# Shaping a nanobody against a bacterial nuclear transport factor 2 family protein

Target sequence: MTRTEAFEKAWRLAMKGDFTLVDEIYHPDYKATDVTTGIEHNLADDKAVVSSFAEEVTIGPYKTLSESENSLQVHPFSRFKNKEIFNSGKTSITYKEGKIVTQTSTMEDLDYDPSEGQDWNWEDYE

Starting nanobody (VHH): QVQLQESGGGLVQAGGSLRLSCAASGNTDAIGGMGWYRQAPGKEREFVAAIGYGGKANYADSVKGRFTISRDNAKNTVYLQMNSLKPEDTAVYYCASILRNYWGQGTQVTVSS

The two are predicted to dock like this:
């Protein structure tokens, strides 16, 4: 299982209320920063945010943008259910002792459906 | 586009209460989850509370039991009821859309001892 696949699997379960894999892949020293806003999050904050709107959003596939020994950059897609509103993000991840220790994220609204012309459908991720 | 406007901040004694409001305008059908964040002097902006469009609320540990987030979807308004305020709650409070990067300009809350 690649690190992108492990990250995706953990958060896909979290969207359904199961944080078991999230708790396994994150380092105790974990801190996240949203680069656009400067917001600092701990893991409990991330869980609270996801729990508040998991039923309203579908997370599509994650793409690997770059990867090194201790870093990973992924590119997830999101759709608001019942609306044609789409987003993408870039999340830069660093590792300590094989676990995620930092995350830095940006987010961008899309004016197009990123699944159009691709070999995947939003229904596959619901 | 969506504009968010906070109100209700001010100066309050420790142990007191404030109610913040966040009114959304513009293309409000694009708004789903909403949240409150705060930034104390010399610190990074931190999460306070979030609420889904359907009303499911979650809180940072530091405010659980003291703060309540709620929303009135007919008015496109989100509220933060802040009770048992402490000096460490002093900050600029921002409302924001979750996953959509819309932010208000902030409202100052100052809790004096």

The site ran from target T37 and I39, along a helix bearing A48, V49, S52 and F53, to E56 and a region of strands and loops around F80, K83, I85 and D109. At the start, the binder's framework covered I39 and the beginning of the helix, CDR2 met S52 and E56, CDR1 touched K83, and CDR3 reached from V49 to D109. Numbering is sequential along each chain and follows no antibody scheme.

All structures and outcomes here were computed, and none has experimental backing. Each variant was compared with the reference, the best design up to that point.

## The glycines of CDR1 and CDR2

With G33->R applied to the binder, predicted binding went down sharply. This CDR1 glycine had only grazed target E56, and the arginine variant could not be placed with confidence. Lack of room is a plausible cause, but there were no reliable contacts to confirm it.

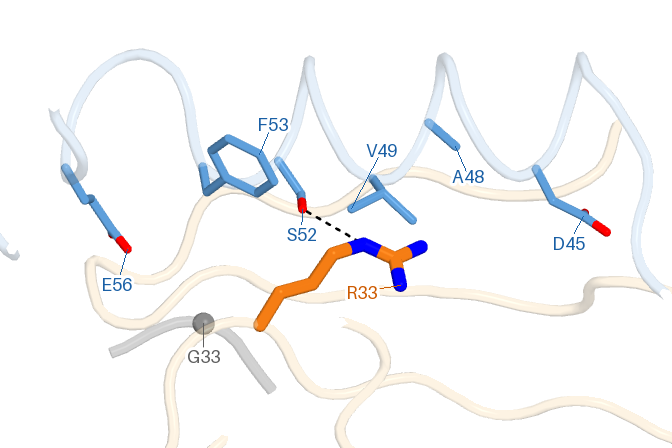
G33->R, with the old residue in gray, the new one in orange, and target D45, A48, V49, S52, F53 and E56 in blue. Throughout, dashed lines are the polar contacts of just the one model drawn; the text goes by what most predictions agree on, which may be fewer bonds.

For the G32->H variant, predicted affinity rose. Where glycine had scarcely reached target F80, histidine lay against E56, F80 and K83 and hydrogen-bonded to E56. A flat, polar ring probably suited this mixture of aromatic and charged surface. The variant became the reference.

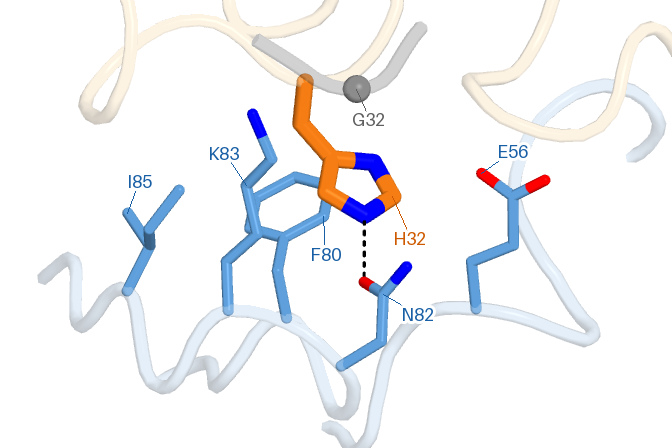
G32->H beside target E56, F80 and K83.

G52->R, in CDR2, was predicted to be strongly affinity-lowering. The glycine had sat lightly against target S52 and E56, and with arginine no trustworthy arrangement emerged. The loop may have passed too close to the helix to accommodate so long a side chain.

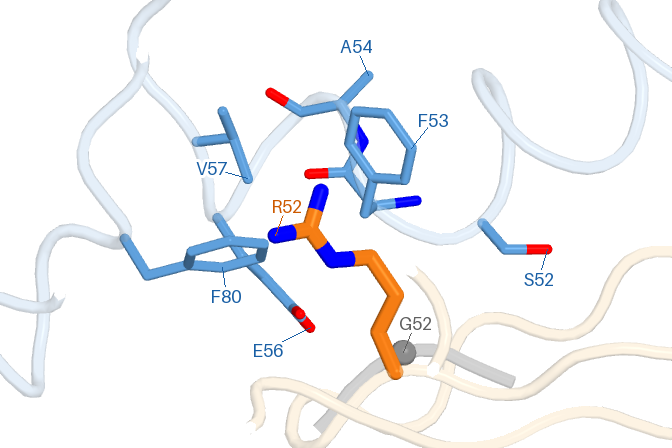
G52->R laid onto the earlier design's pose, near target S52, F53 and E56.

## Along the helix and around F80

Together, G33->A and N58G improved modelled binding. Binder position 33, which had no steady contact in the reference, now brushed target F53. Position 58 gave up its packing on target A48 and its hydrogen bond to S52.

Nearby, binder A50 and K56 lost hydrogen bonds to the helix, while binder G52 gained a backbone-to-backbone bond with target S52. CDR2 seems to have settled differently, though neither swap can be credited alone. Both were carried forward.

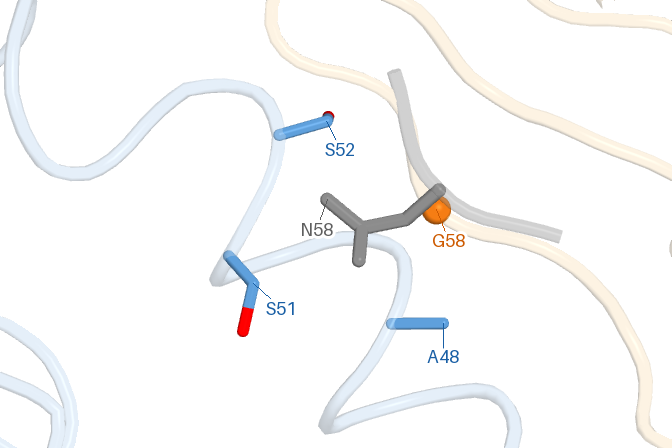
N58->G opposite target A48, S51 and S52.

After H32->R and I98->V, predicted binding remained comparable. Arginine kept the contacts with target F80 and K83 and added I85, but brought its positive charge close to that of K83, possibly cancelling the gain. In CDR3, valine rested on target F53 as isoleucine had. Neither swap was kept.

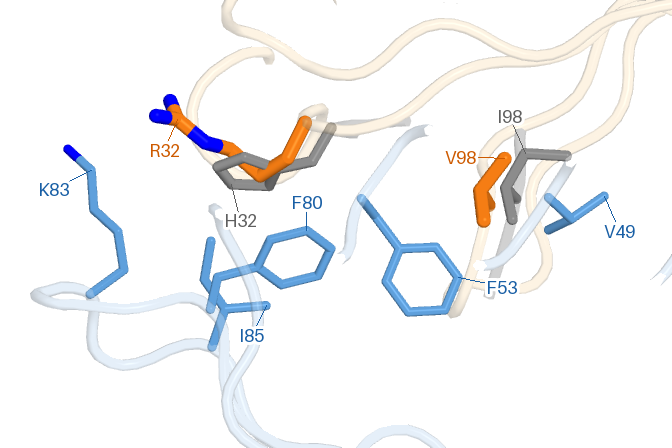
H32->R and I98->V with target V49, F53, F80, K83 and I85.

With H32->Y, computed binding stayed flat. Tyrosine covered target F80 and K83 just as histidine did, so the larger ring apparently offered nothing extra. Histidine stayed in the reference.

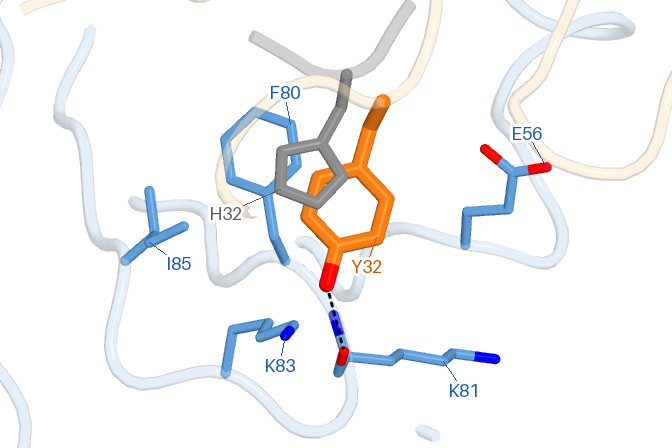
H32->Y near target E56, F80 and K83.

For the G52->S variant, expected affinity stayed level. The new serine leaned on target S52 in place of glycine's backbone hydrogen bond. Binder A33 gained packing on target S52 and F53, while binder K56 left S51. It looked like an even trade, and glycine was retained.

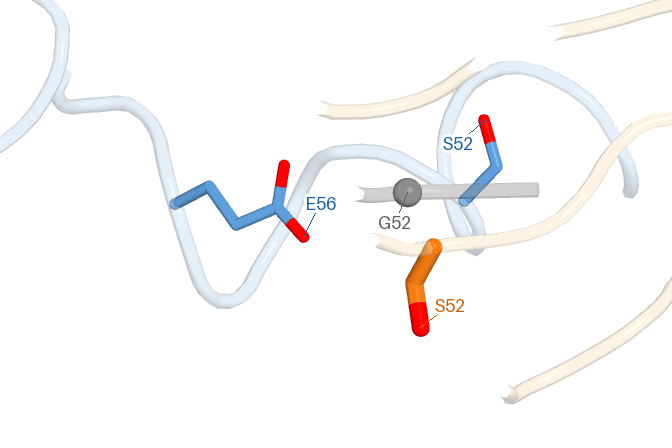
Binder G52->S beside target S52 and E56.

The pair H32->W and L99->M was predicted to preserve affinity. Tryptophan added target N82 to the F80 and K83 contacts. Methionine kept leucine's hydrophobic partners, target F53, V57 and F80, reached M107 and made a backbone hydrogen bond to N87. Binder R100, however, lost its packing on target D109. The wider reach brought no net gain, and the reference stood.

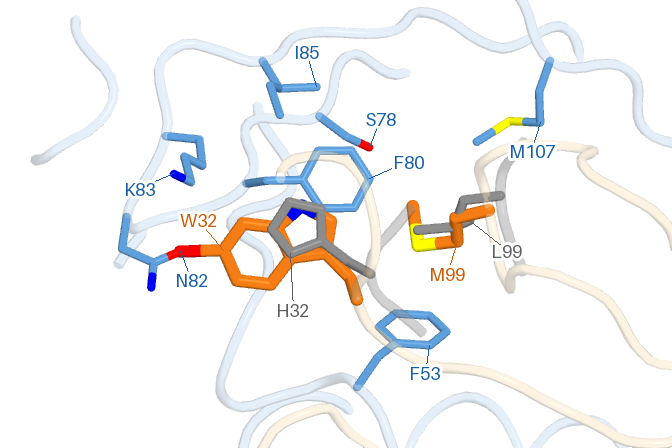
L99->M and H32->W among target F53, F80, N82, K83 and M107.

A33->S had no appreciable effect on modelled binding. Alanine had brushed target F53, and serine made only glancing contact with S52, F53, E56 and F80. Given the arginine result, position 33 appeared to accept small side chains, polar or not. Alanine stayed.

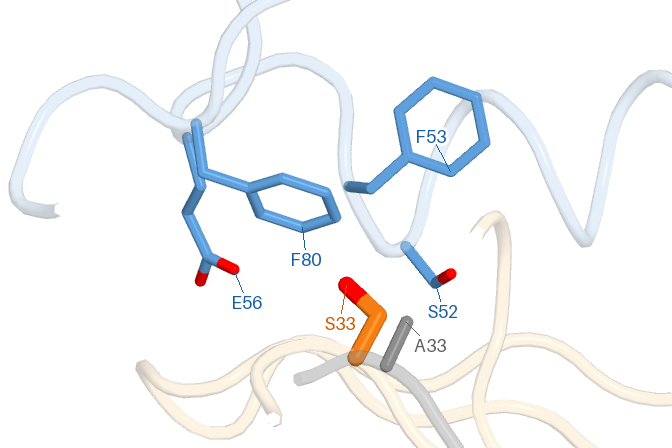
A33->S facing target S52, F53, E56 and F80.

## CDR3 and the flank of CDR2

Predicted binding after I98->V alone remained comparable. Valine touched target V49 as well as F53, and the binder's A33, K56 and L99 picked up packing. In exchange, binder L99 left target F53, and R100 lost its packing and salt bridge with target D109. Either branched hydrophobic residue seemed to serve, and isoleucine was retained.

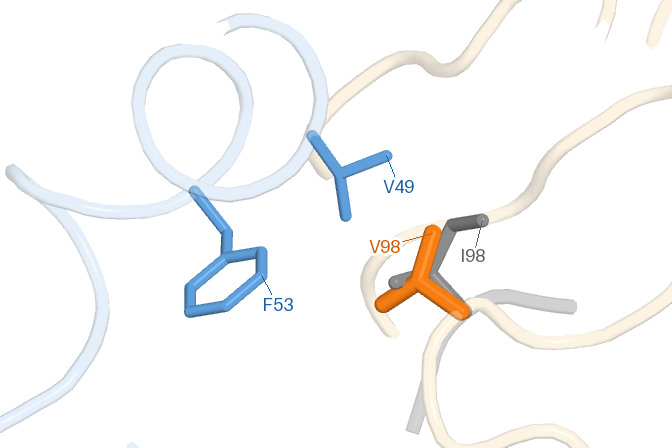
I98->V against target V49 and F53.

When K56->R and R100->T were applied, computed binding stayed flat. Binder position 56 shifted from target S51 to S52. Threonine could not keep the salt bridge to target D109, but lay against it and I85, while binder A33 and I98 gained packing on the helix. That salt bridge thus looked dispensable, at least in this combination. The reference was unchanged.

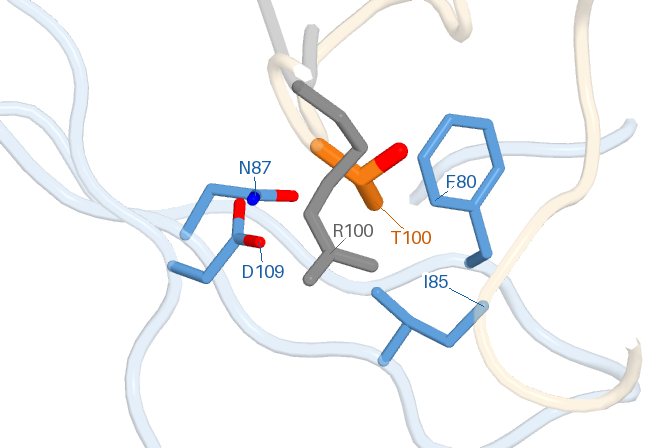
R100->T near target F80, I85, N87 and D109.

For the variant combining G52->T and K56->R, predicted affinity fell steeply. Arginine formed a salt bridge with target E55, and binder A33 gained contacts with S52 and E56. But threonine replaced the backbone bond to target S52 with packing, and binder G54 lost its backbone bond to E56.

Since K56->R had been tolerated in another pairing, suspicion falls on threonine, whose branched side chain may have displaced the loop where serine had not. It was never tried alone, and both swaps were dropped.

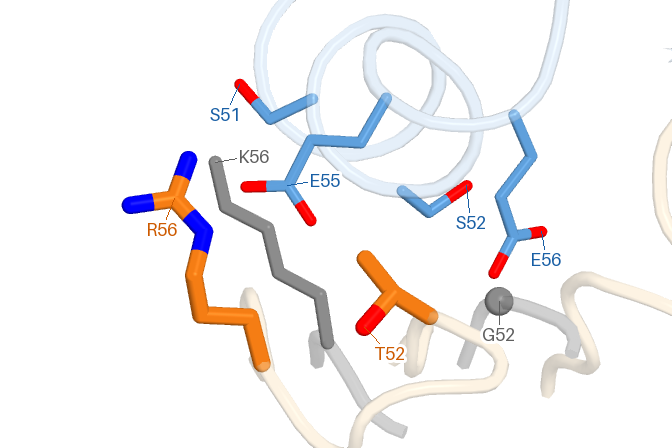
K56->R and G52->T beside target S51, S52, E55 and E56.

## CDR1 and the acidic edge

The variant with A30->R and H32->S was predicted to enhance affinity. Binder position 30, previously without a steady partner, formed a salt bridge with target D109. Serine maintained the packing on target F80 and K83, so that contact did not require a ring, and binder K56 gained contact with target S52. The swaps' separate contributions were unresolved, and both entered the reference.

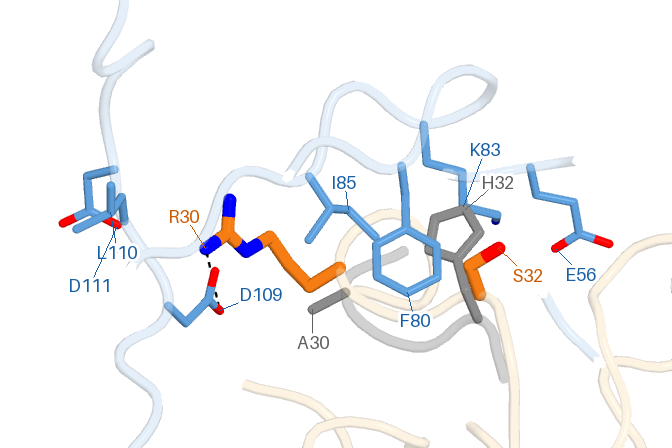
H32->S and A30->R with target F80, K83, I85, D109 and D111.

R30->D improved predicted binding. This was despite losing the salt bridge to target D109, with aspartate merely skimming I85. The gains appeared in CDR3, where binder L99 packed against target V57 and R100 hydrogen-bonded to the backbone of F86 and L110. Perhaps binder R30 had competed with R100 for the same acidic edge, and replacing it let CDR3 settle. Aspartate was carried forward.

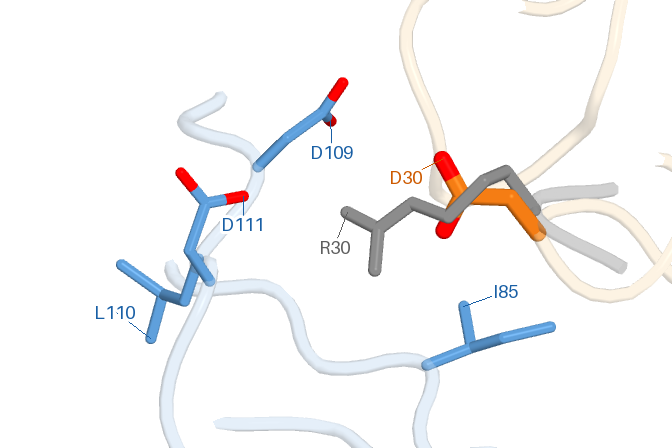
R30->D near target I85, D109, L110 and D111.

## Side chains along CDR2

After I51->K and Y59->F, modelled binding deteriorated. Before and after, position 51 only grazed target S52, and position 59 only grazed A48, so direct contacts did not explain the decline. CDR1 rearranged, gaining some contacts but losing the I31 backbone bond to target K83 and the A33 packing on F80. Lysine may have disturbed a position that usually faces the nanobody's core, though the swaps were not separated. Neither was kept.

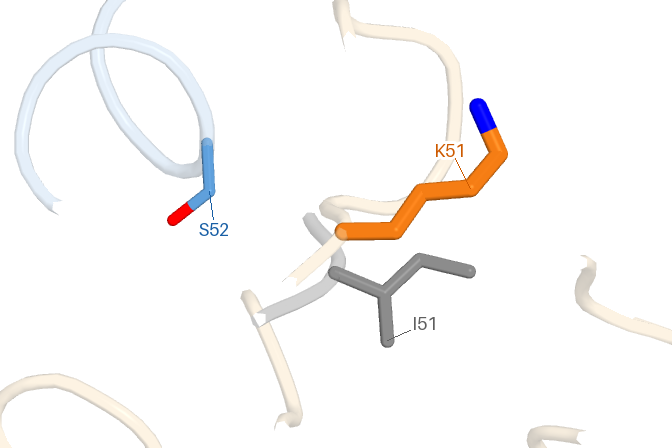
I51->K near target S52.

With Y53->F on the binder, predicted binding stayed flat. Both residues hydrogen-bonded to target E56 through the backbone, which presumably made the hydroxyl unnecessary. Tyrosine remained.

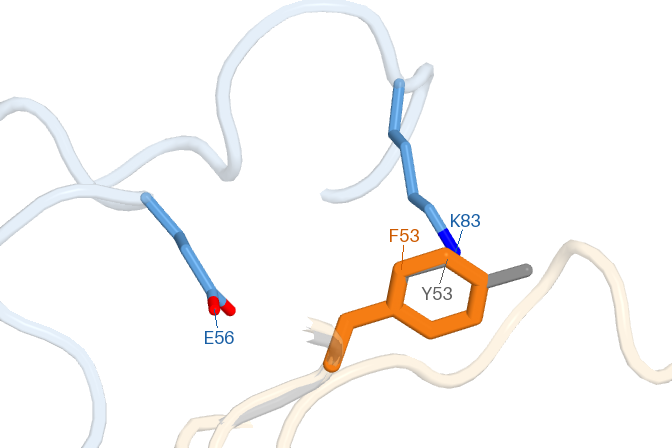
Binder Y53->F with target E56 and K83.

## The assembled interface

The best design carried A30->D, G32->S, G33->A and N58->G. It was predicted to bind far better than the starting nanobody, with a confidently modelled interface.

Final sequence: QVQLQESGGGLVQAGGSLRLSCAASGNTDDISAMGWYRQAPGKEREFVAAIGYGGKAGYADSVKGRFTISRDNAKNTVYLQMNSLKPEDTAVYYCASILRNYWGQGTQVTVSS

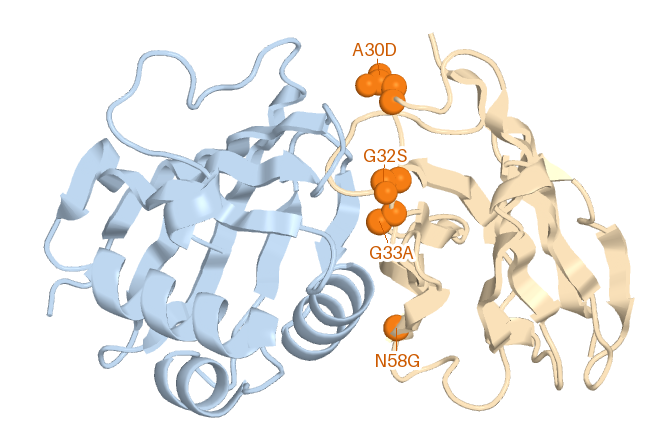
The final complex, with the target in pale blue, the binder in pale orange and side chains that differ from the start as orange spheres.

The predictions favored a hydrophobic centre, with binder I98 on target F53 and L99 across F53, V57 and F80. Valine at 98 did as well, as did methionine at 99 in a paired swap. Framework Y37, R45 and W103 covered target I39, and F47 lay on the helix, although none of these was varied.

Around that centre, the favored design used backbone hydrogen bonds from binder I31 to target K83, G52 to S52, and Y53 and G54 to E56. Binder R100 bonded to the backbone of target F86 and L110 and formed a salt bridge with D111. At binder position 30, aspartate was preferred to arginine. Position 32 suited a side chain able to reach target F80 and K83, with no evident reward for bulk.

Facing the helix, the predictions favored small binder residues: alanine or serine at 33, glycine or serine at 52, and glycine at 58, which was introduced only together with A33. They argued against arginine at 33 or 52, against G52->T with K56->R, and against I51->K with Y59->F.